# Shaping a Minibinder Against a RING-Type E3 Ubiquitin Transferase

A tyrosine stood out at this site. It sat on a strand of the target, a RING-type E3 ubiquitin transferase from Aspergillus, with both a helix and a loop of a 76-residue minibinder gathered around it.

The target sequence: MGDGRPDAKESSEMTIKLECKICMSQLVDTVIIPCGHAVLCQWCADLHIPATKSDPTRPVKKVNCPICRAVVMGKYRIFLT

The starting binder: PPISLLKRLKEKLVAFLIKLKEQGREIGPSNPRELAEEFENEFLDTPEEREAFREVFRKNGGKFNIFILVILTYFP

Computed backbone of the complex, before any changes:
């Protein structure tokens, strides 16, 4: 209610804020694999989910989804622009 | 569309994203029609699923990248 949205369900029940749940300052564009939660912007995803094995100077760490606590097996970025 | 159909769409959409990641394929603003058609043809099996997909897809401007994010952020 505090976001100024009209009280109409006819516009879209699927209209959701795409703000990153960590920084609240950037748009969500990254999906956690395999749980499917899309809650991170590019920058927060890079900080919290380590780069792929192609970066040998950084060890792979076990990471959990902040929403469902499932083990993160990967991330997938959706390009908005 | 019913919530149960949206949850099924989410599950199938995640499966599609895993396939694309394994293939090294990207989703962006410039390729929405081909990917949307591939998703619908390969992952949606019932008329109800296809109708629910098309309804949400149209409401989000016919852009598959936006559709994905809307669906995947709807269920926390």
């Amino acid at each position: 209610m505090g976001d100024g949205r009209p009280d109409a369900k006819e516009s879209s029940e699927m209209t959701i804020k795409l703000e990153c749940k960590i920084c609240m300052s950037q748009l969500v564009d990254t999906v956690i694999i395999p749980c499917g939660h899309a809650v991170l912007c590019q920058w927060c995803a890079d900080l919290h989910i380590p780069a792929t094995k192609s970066d040998p100077t950084r060890p792979v760490k076990k990471v959990n989804c902040p929403i469902c606590r499932a083990v993160v097996m990967g991330k997938y970025r959706i390009f908005l622009t | 569309p019913p919530i149960s159909l949206l949850k099924r769409l989410k599950e199938k959409l995640v499966a599609f994203l895993i396939k694309l990641k394994e293939q090294g394929r990207e989703i962006g603003p410039s390729n929405p029609r081909e990917l949307a058609e591939e998703f619908e043809n390969e992952f949606l099996d019932t008329p109800e699923e296809r109708e629910a997909f098309r309804e949400v897809f149209r409401k989000n401007g016919g852009k598959f990248n936006i559709f994905i994010l809307v669906i995947l952020t709807y269920f926390p």

Every structure here was modelled, and every verdict on binding was a prediction from those models, not a measurement.

That tyrosine was the target's Tyr76. The binder's first helix leaned on it and on the target's Val31 and Ile33. The following loop ran along the target's C-terminal stretch, while the fourth helix reached from the target's Ile78 and Leu80 to its Leu18 and Ala38. Each new design made one substitution in the template, the best design up to that point.

## K10L

The first design, K10L, ranked far lower than the template. In the binder's first helix, Lys10 had only grazed the target's Cys35, Gly36 and His37, yet with leucine no reliable complex emerged. Such faint contacts did not explain so large a loss.

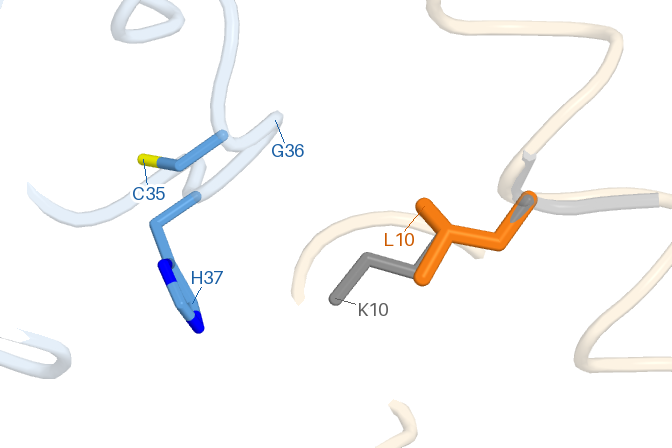
K10L overlaid on the earlier pose, with the old side chain gray, the new one orange, and target residues Cys35, Gly36 and His37 blue. In every panel, a dashed line is a polar contact in that particular model; the discussion ignores those that don't recur across predictions.

## R25H

R25H left predicted binding about the same. This loop position hydrogen-bonded to the target's Tyr76 through its backbone, and histidine kept that bond, probably because a main-chain contact asks little of the side chain. The template kept its arginine.

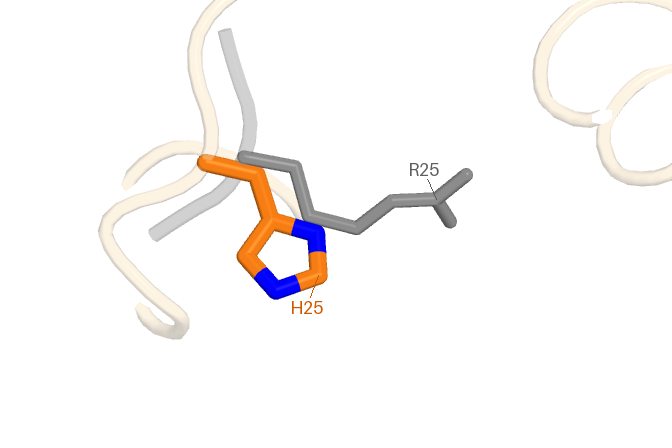
R25H, with no target residue near enough to be drawn.

## N65L

N65L was predicted to diminish binding sharply. From the binder's fourth helix, Asn65 had hydrogen-bonded to the backbone of the target's Phe79, and the variant could not be placed with confidence. Leucine is similar in size but lacks the amide, so losing that bond was a likely cause.

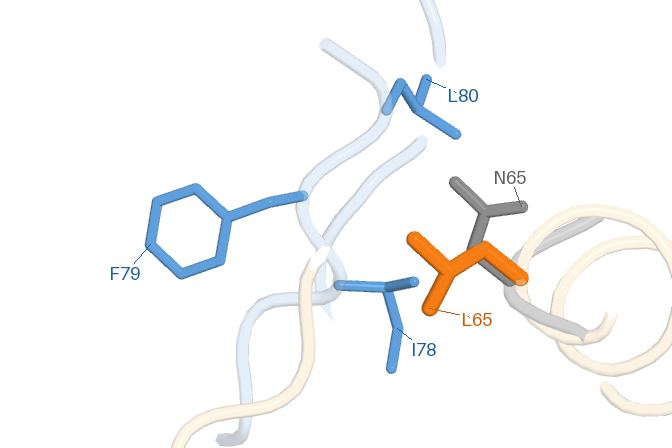
N65L overlaid on the earlier pose, with target residues Ile78, Phe79 and Leu80.

## K10E

With K10E, the design ranked far lower. Lysine's light touch on the target's Cys35 to His37 loop gave way to an uncertain binding mode. Both leucine and glutamate removed a positive charge, which may have mattered, although the contacts could not establish that.

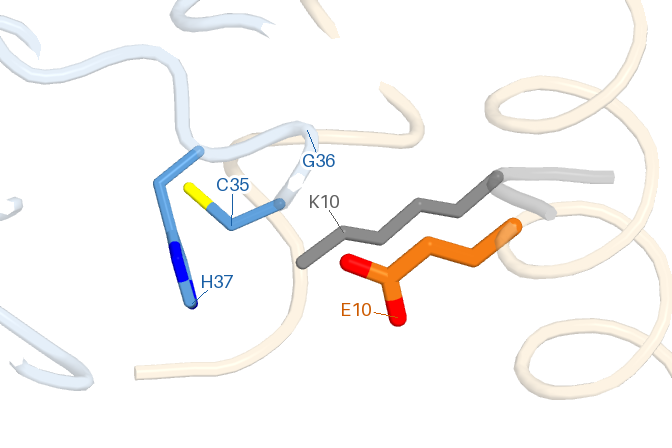
K10E beside target residues Cys35, Gly36 and His37.

## L17Q

L17Q brought a steep fall in predicted binding. Leu17, in the binder's first helix, had rested against the target's Val31 and Tyr76, and with glutamine no convincing complex formed. A polar amide presumably paid too much for leaving water to sit on this hydrophobic surface.

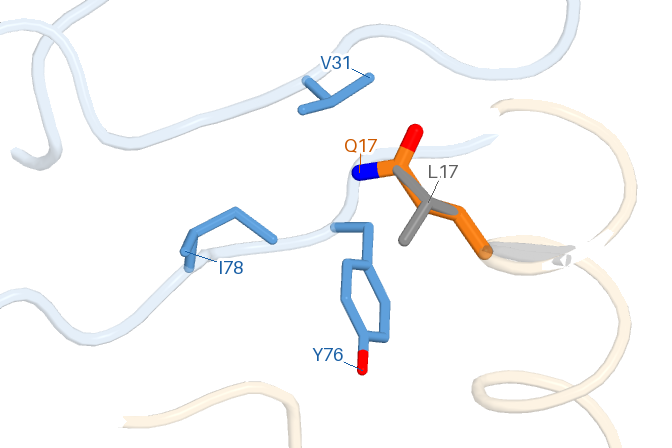
L17Q overlaid on the earlier pose, with target residues Val31, Tyr76 and Ile78.

## T73N

T73N was predicted to boost binding greatly, and this design became the template. In the binder's fourth helix, threonine had simply leaned on the target's Leu18 and Ala38. Asparagine kept the Leu18 contact and hydrogen-bonded to the Ala38 backbone, while the binder's neighbouring Leu72 gained a main-chain bond to that same alanine. The amide seemed to satisfy an exposed piece of target backbone and help seat the end of the helix.

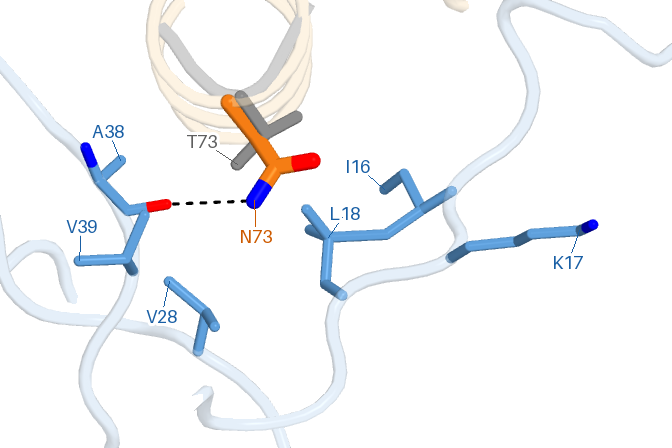
T73N among target residues including Leu18, Ala38 and Val39.

## I66E

I66E ranked level with the template and was not kept. The binder's Ile66, also in the fourth helix, had lain against the target's Ile16, whereas glutamate merely brushed the target's Leu80. The lost hydrophobic contact apparently contributed little.

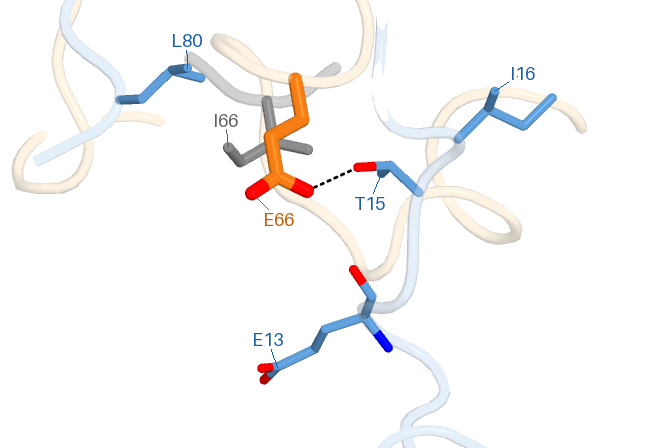
I66E with target residues Glu13, Thr15, Ile16 and Leu80.

## P1S

P1S ranked higher and joined T73N in the template. Neither proline nor serine at the binder's N-terminus made lasting contact with the target. At the opposite end, the binder's Pro76 lost a backbone hydrogen bond to the target's His37. These contacts left the gain unexplained.

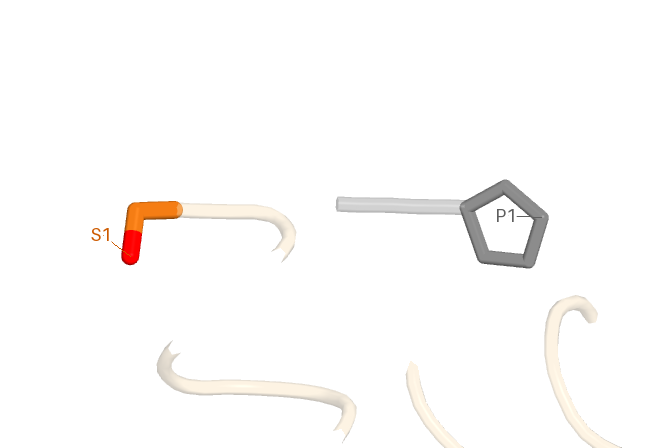
P1S, with the old binder overlaid on the new pose and no target residue near enough to be drawn.

## L72I

L72I was predicted to diminish binding. Isoleucine still touched the target's Val31 and also pressed on His37 and Ala38, but the main-chain bond to Ala38 disappeared. Backbone bonds gained elsewhere, from binder Ile27 to target Tyr76 and from binder Pro76 to target His37, did not compensate. Isoleucine branches closer to the backbone than leucine, which may have disturbed the fit of the helix end.

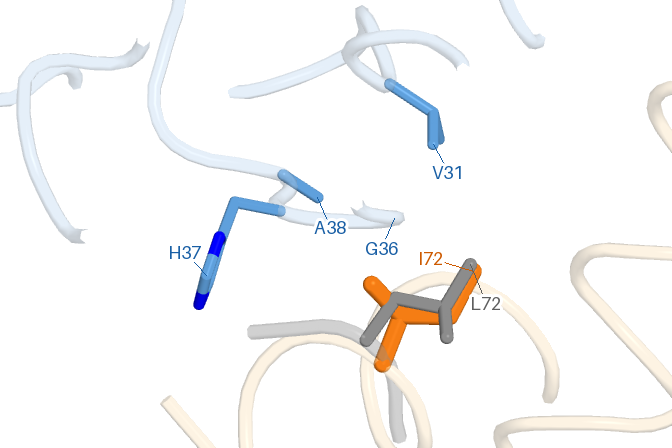
L72I with target residues Val31, Gly36, His37 and Ala38.

## K21Q

K21Q made no real difference to the ranking. At this position in the first helix, glutamine did what lysine had done, hydrogen-bonding to the backbone of the target's Lys75 and lying against Tyr76. The positive charge looked dispensable, though the template stayed as it was.

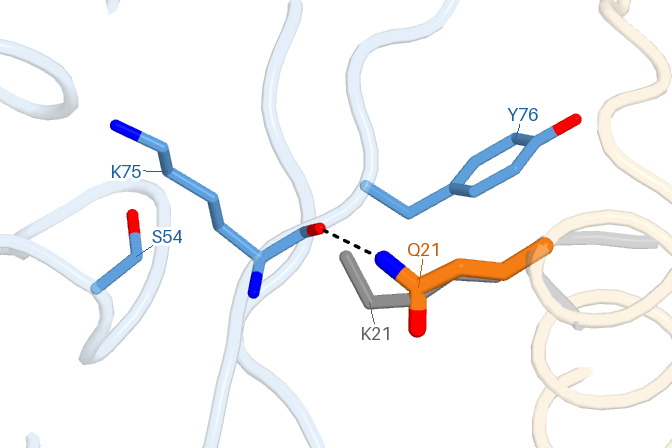
K21Q with target residues Ser54, Lys75 and Tyr76.

## K21E

Predicted binding held steady with K21E, which was not adopted. Glutamate stayed against the target's Tyr76 but lost the bond to the Lys75 backbone. Neither charge nor that bond seemed important, perhaps because all three side chains offered methylene groups to the tyrosine ring.

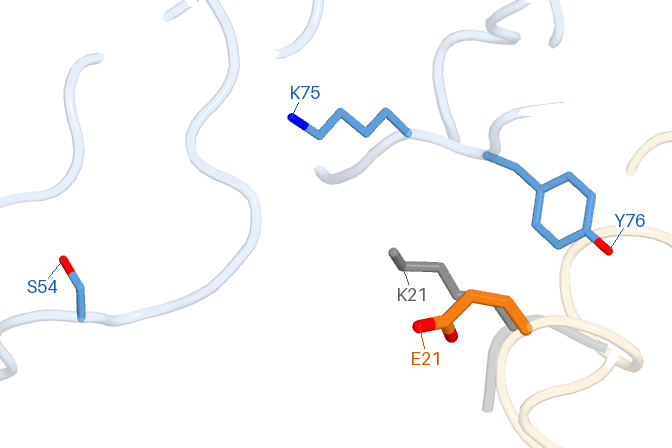
K21E with target residues Ser54, Lys75 and Tyr76.

## L72D

The L72D design ranked far lower. Leucine had covered the target's Val31 while its backbone bonded to Ala38, and aspartate left the binder without a dependable placement. A short, charged side chain was probably a poor partner for the nonpolar valine.

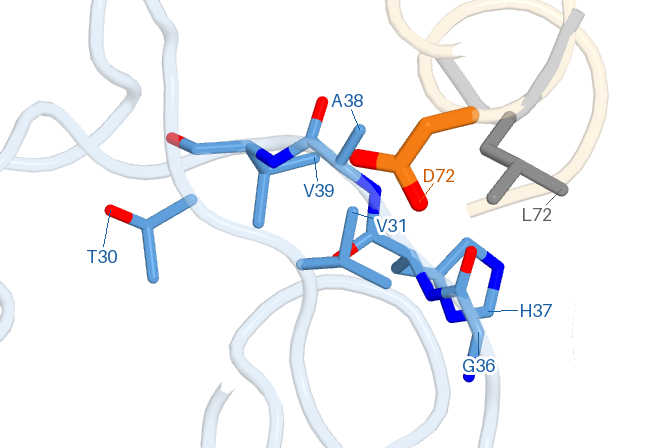
L72D overlaid on the earlier pose, with target residues including Val31, His37 and Ala38.

## N73V

N73V was predicted to diminish binding severely. Valine still met the target's Leu18 and Ala38, but its side chain could not hydrogen-bond, and the main-chain bond from the binder's Leu72 to Ala38 vanished too. This mirrored T73N, supporting the idea that asparagine's value lay in those linked bonds.

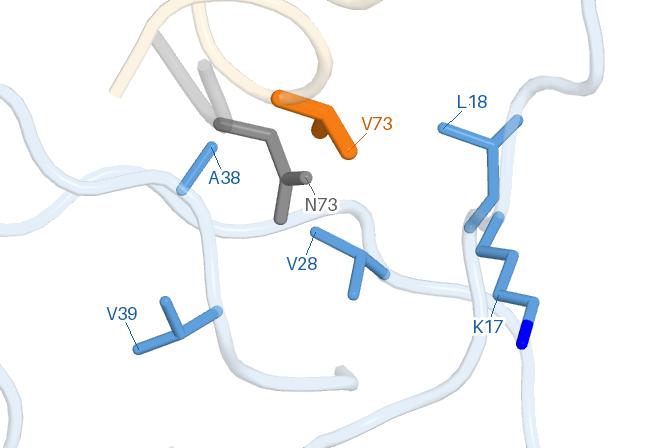
N73V among target residues including Leu18, Ala38 and Val39.

## L72Y

L72Y sent the design far down the ranking. Tyrosine lay against the target's Gly36 and Ala38, giving up both the Val31 contact and the main-chain bond. A new contact between the binder's Val14 and the target's Pro34 did not rescue it. The ring was probably too bulky to sit where leucine had.

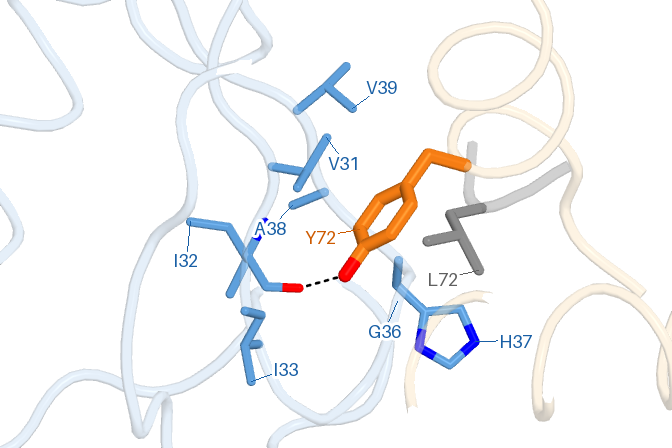
L72Y among target residues including Val31, Gly36 and Ala38.

## I66Y

I66Y ranked about even with the template and was set aside. In this template the binder's Ile66 only skimmed the target's Leu80, and tyrosine made fuller contact with it. Since glutamate had also been tolerated, the position appeared peripheral.

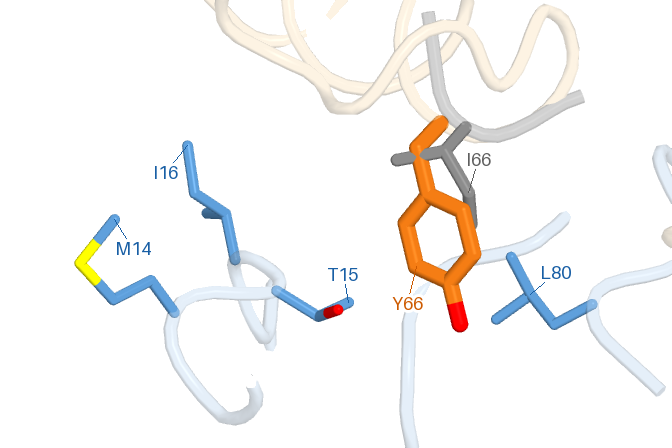
I66Y with target residues Met14, Thr15, Ile16 and Leu80.

## L17Q on the Updated Template

L17Q, now made alongside P1S and T73N, again ranked far lower. Leucine's contacts with the target's Val31 and Tyr76 once more gave way to an unreliable complex. The bonds gained at the target's Ala38 apparently could not stand in for this hydrophobic anchor.

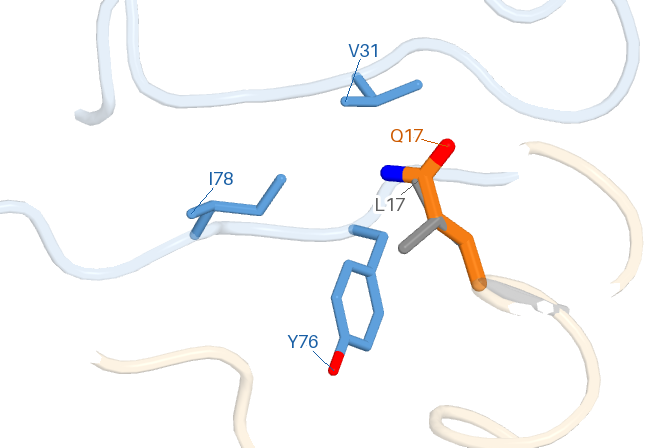
L17Q overlaid on the earlier pose, beside target residues Val31, Tyr76 and Ile78.

## E26Y

E26Y left predicted binding essentially unchanged and was not carried forward. From the binder's loop, glutamate and tyrosine both rested on the target's Phe79, so an aromatic partner seemed to offer that ring no advantage.

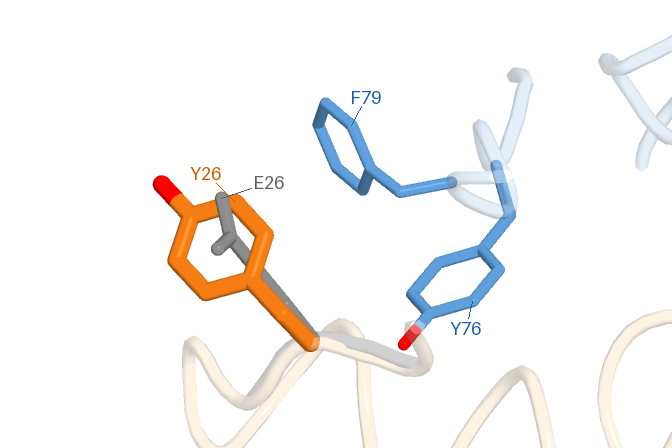
E26Y with target residues Tyr76 and Phe79.

## P1S and T73N Together

The best design overall carried P1S and T73N. It ranked far higher than the starting binder, and its interface was modelled with confidence.

The final sequence: SPISLLKRLKEKLVAFLIKLKEQGREIGPSNPRELAEEFENEFLDTPEEREAFREVFRKNGGKFNIFILVILNYFP

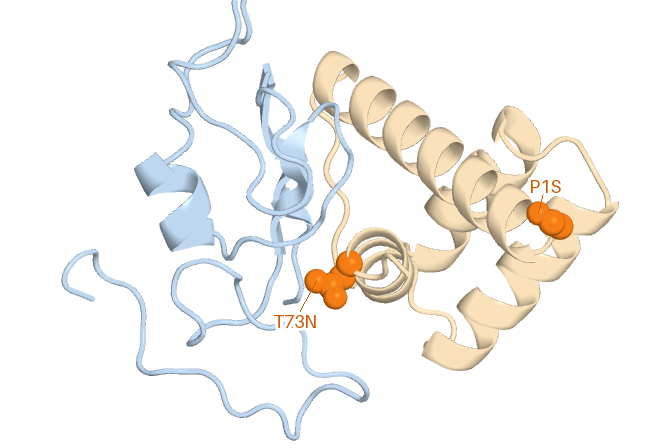
The whole final complex, with the target pale blue, the binder pale orange, and the side chains changed by P1S and T73N as orange spheres.

The predictions favored a binder that covered the target's hydrophobic strand surface and hydrogen-bonded to the backbone on either side. For the covering, they favored leucine at binder position 17, against the target's Val31 and Tyr76, and leucine at 72, against Val31. For the bonds, they favored asparagine at binder positions 65 and 73, reaching the backbones of the target's Phe79 and Ala38 respectively. The binder's Ile27, Ile68 and Leu69 also covered the target's Ile78, but were never varied. Lysine at binder position 10 and serine at 1 were preferred for reasons the contacts did not reveal, while positions 21, 25, 26 and 66 tolerated what was tried.

The models argued against putting polar or charged groups on the target's Val31 patch, placing a beta-branched or bulky aromatic residue at binder position 72, and trading either of those asparagines for a purely hydrophobic side chain.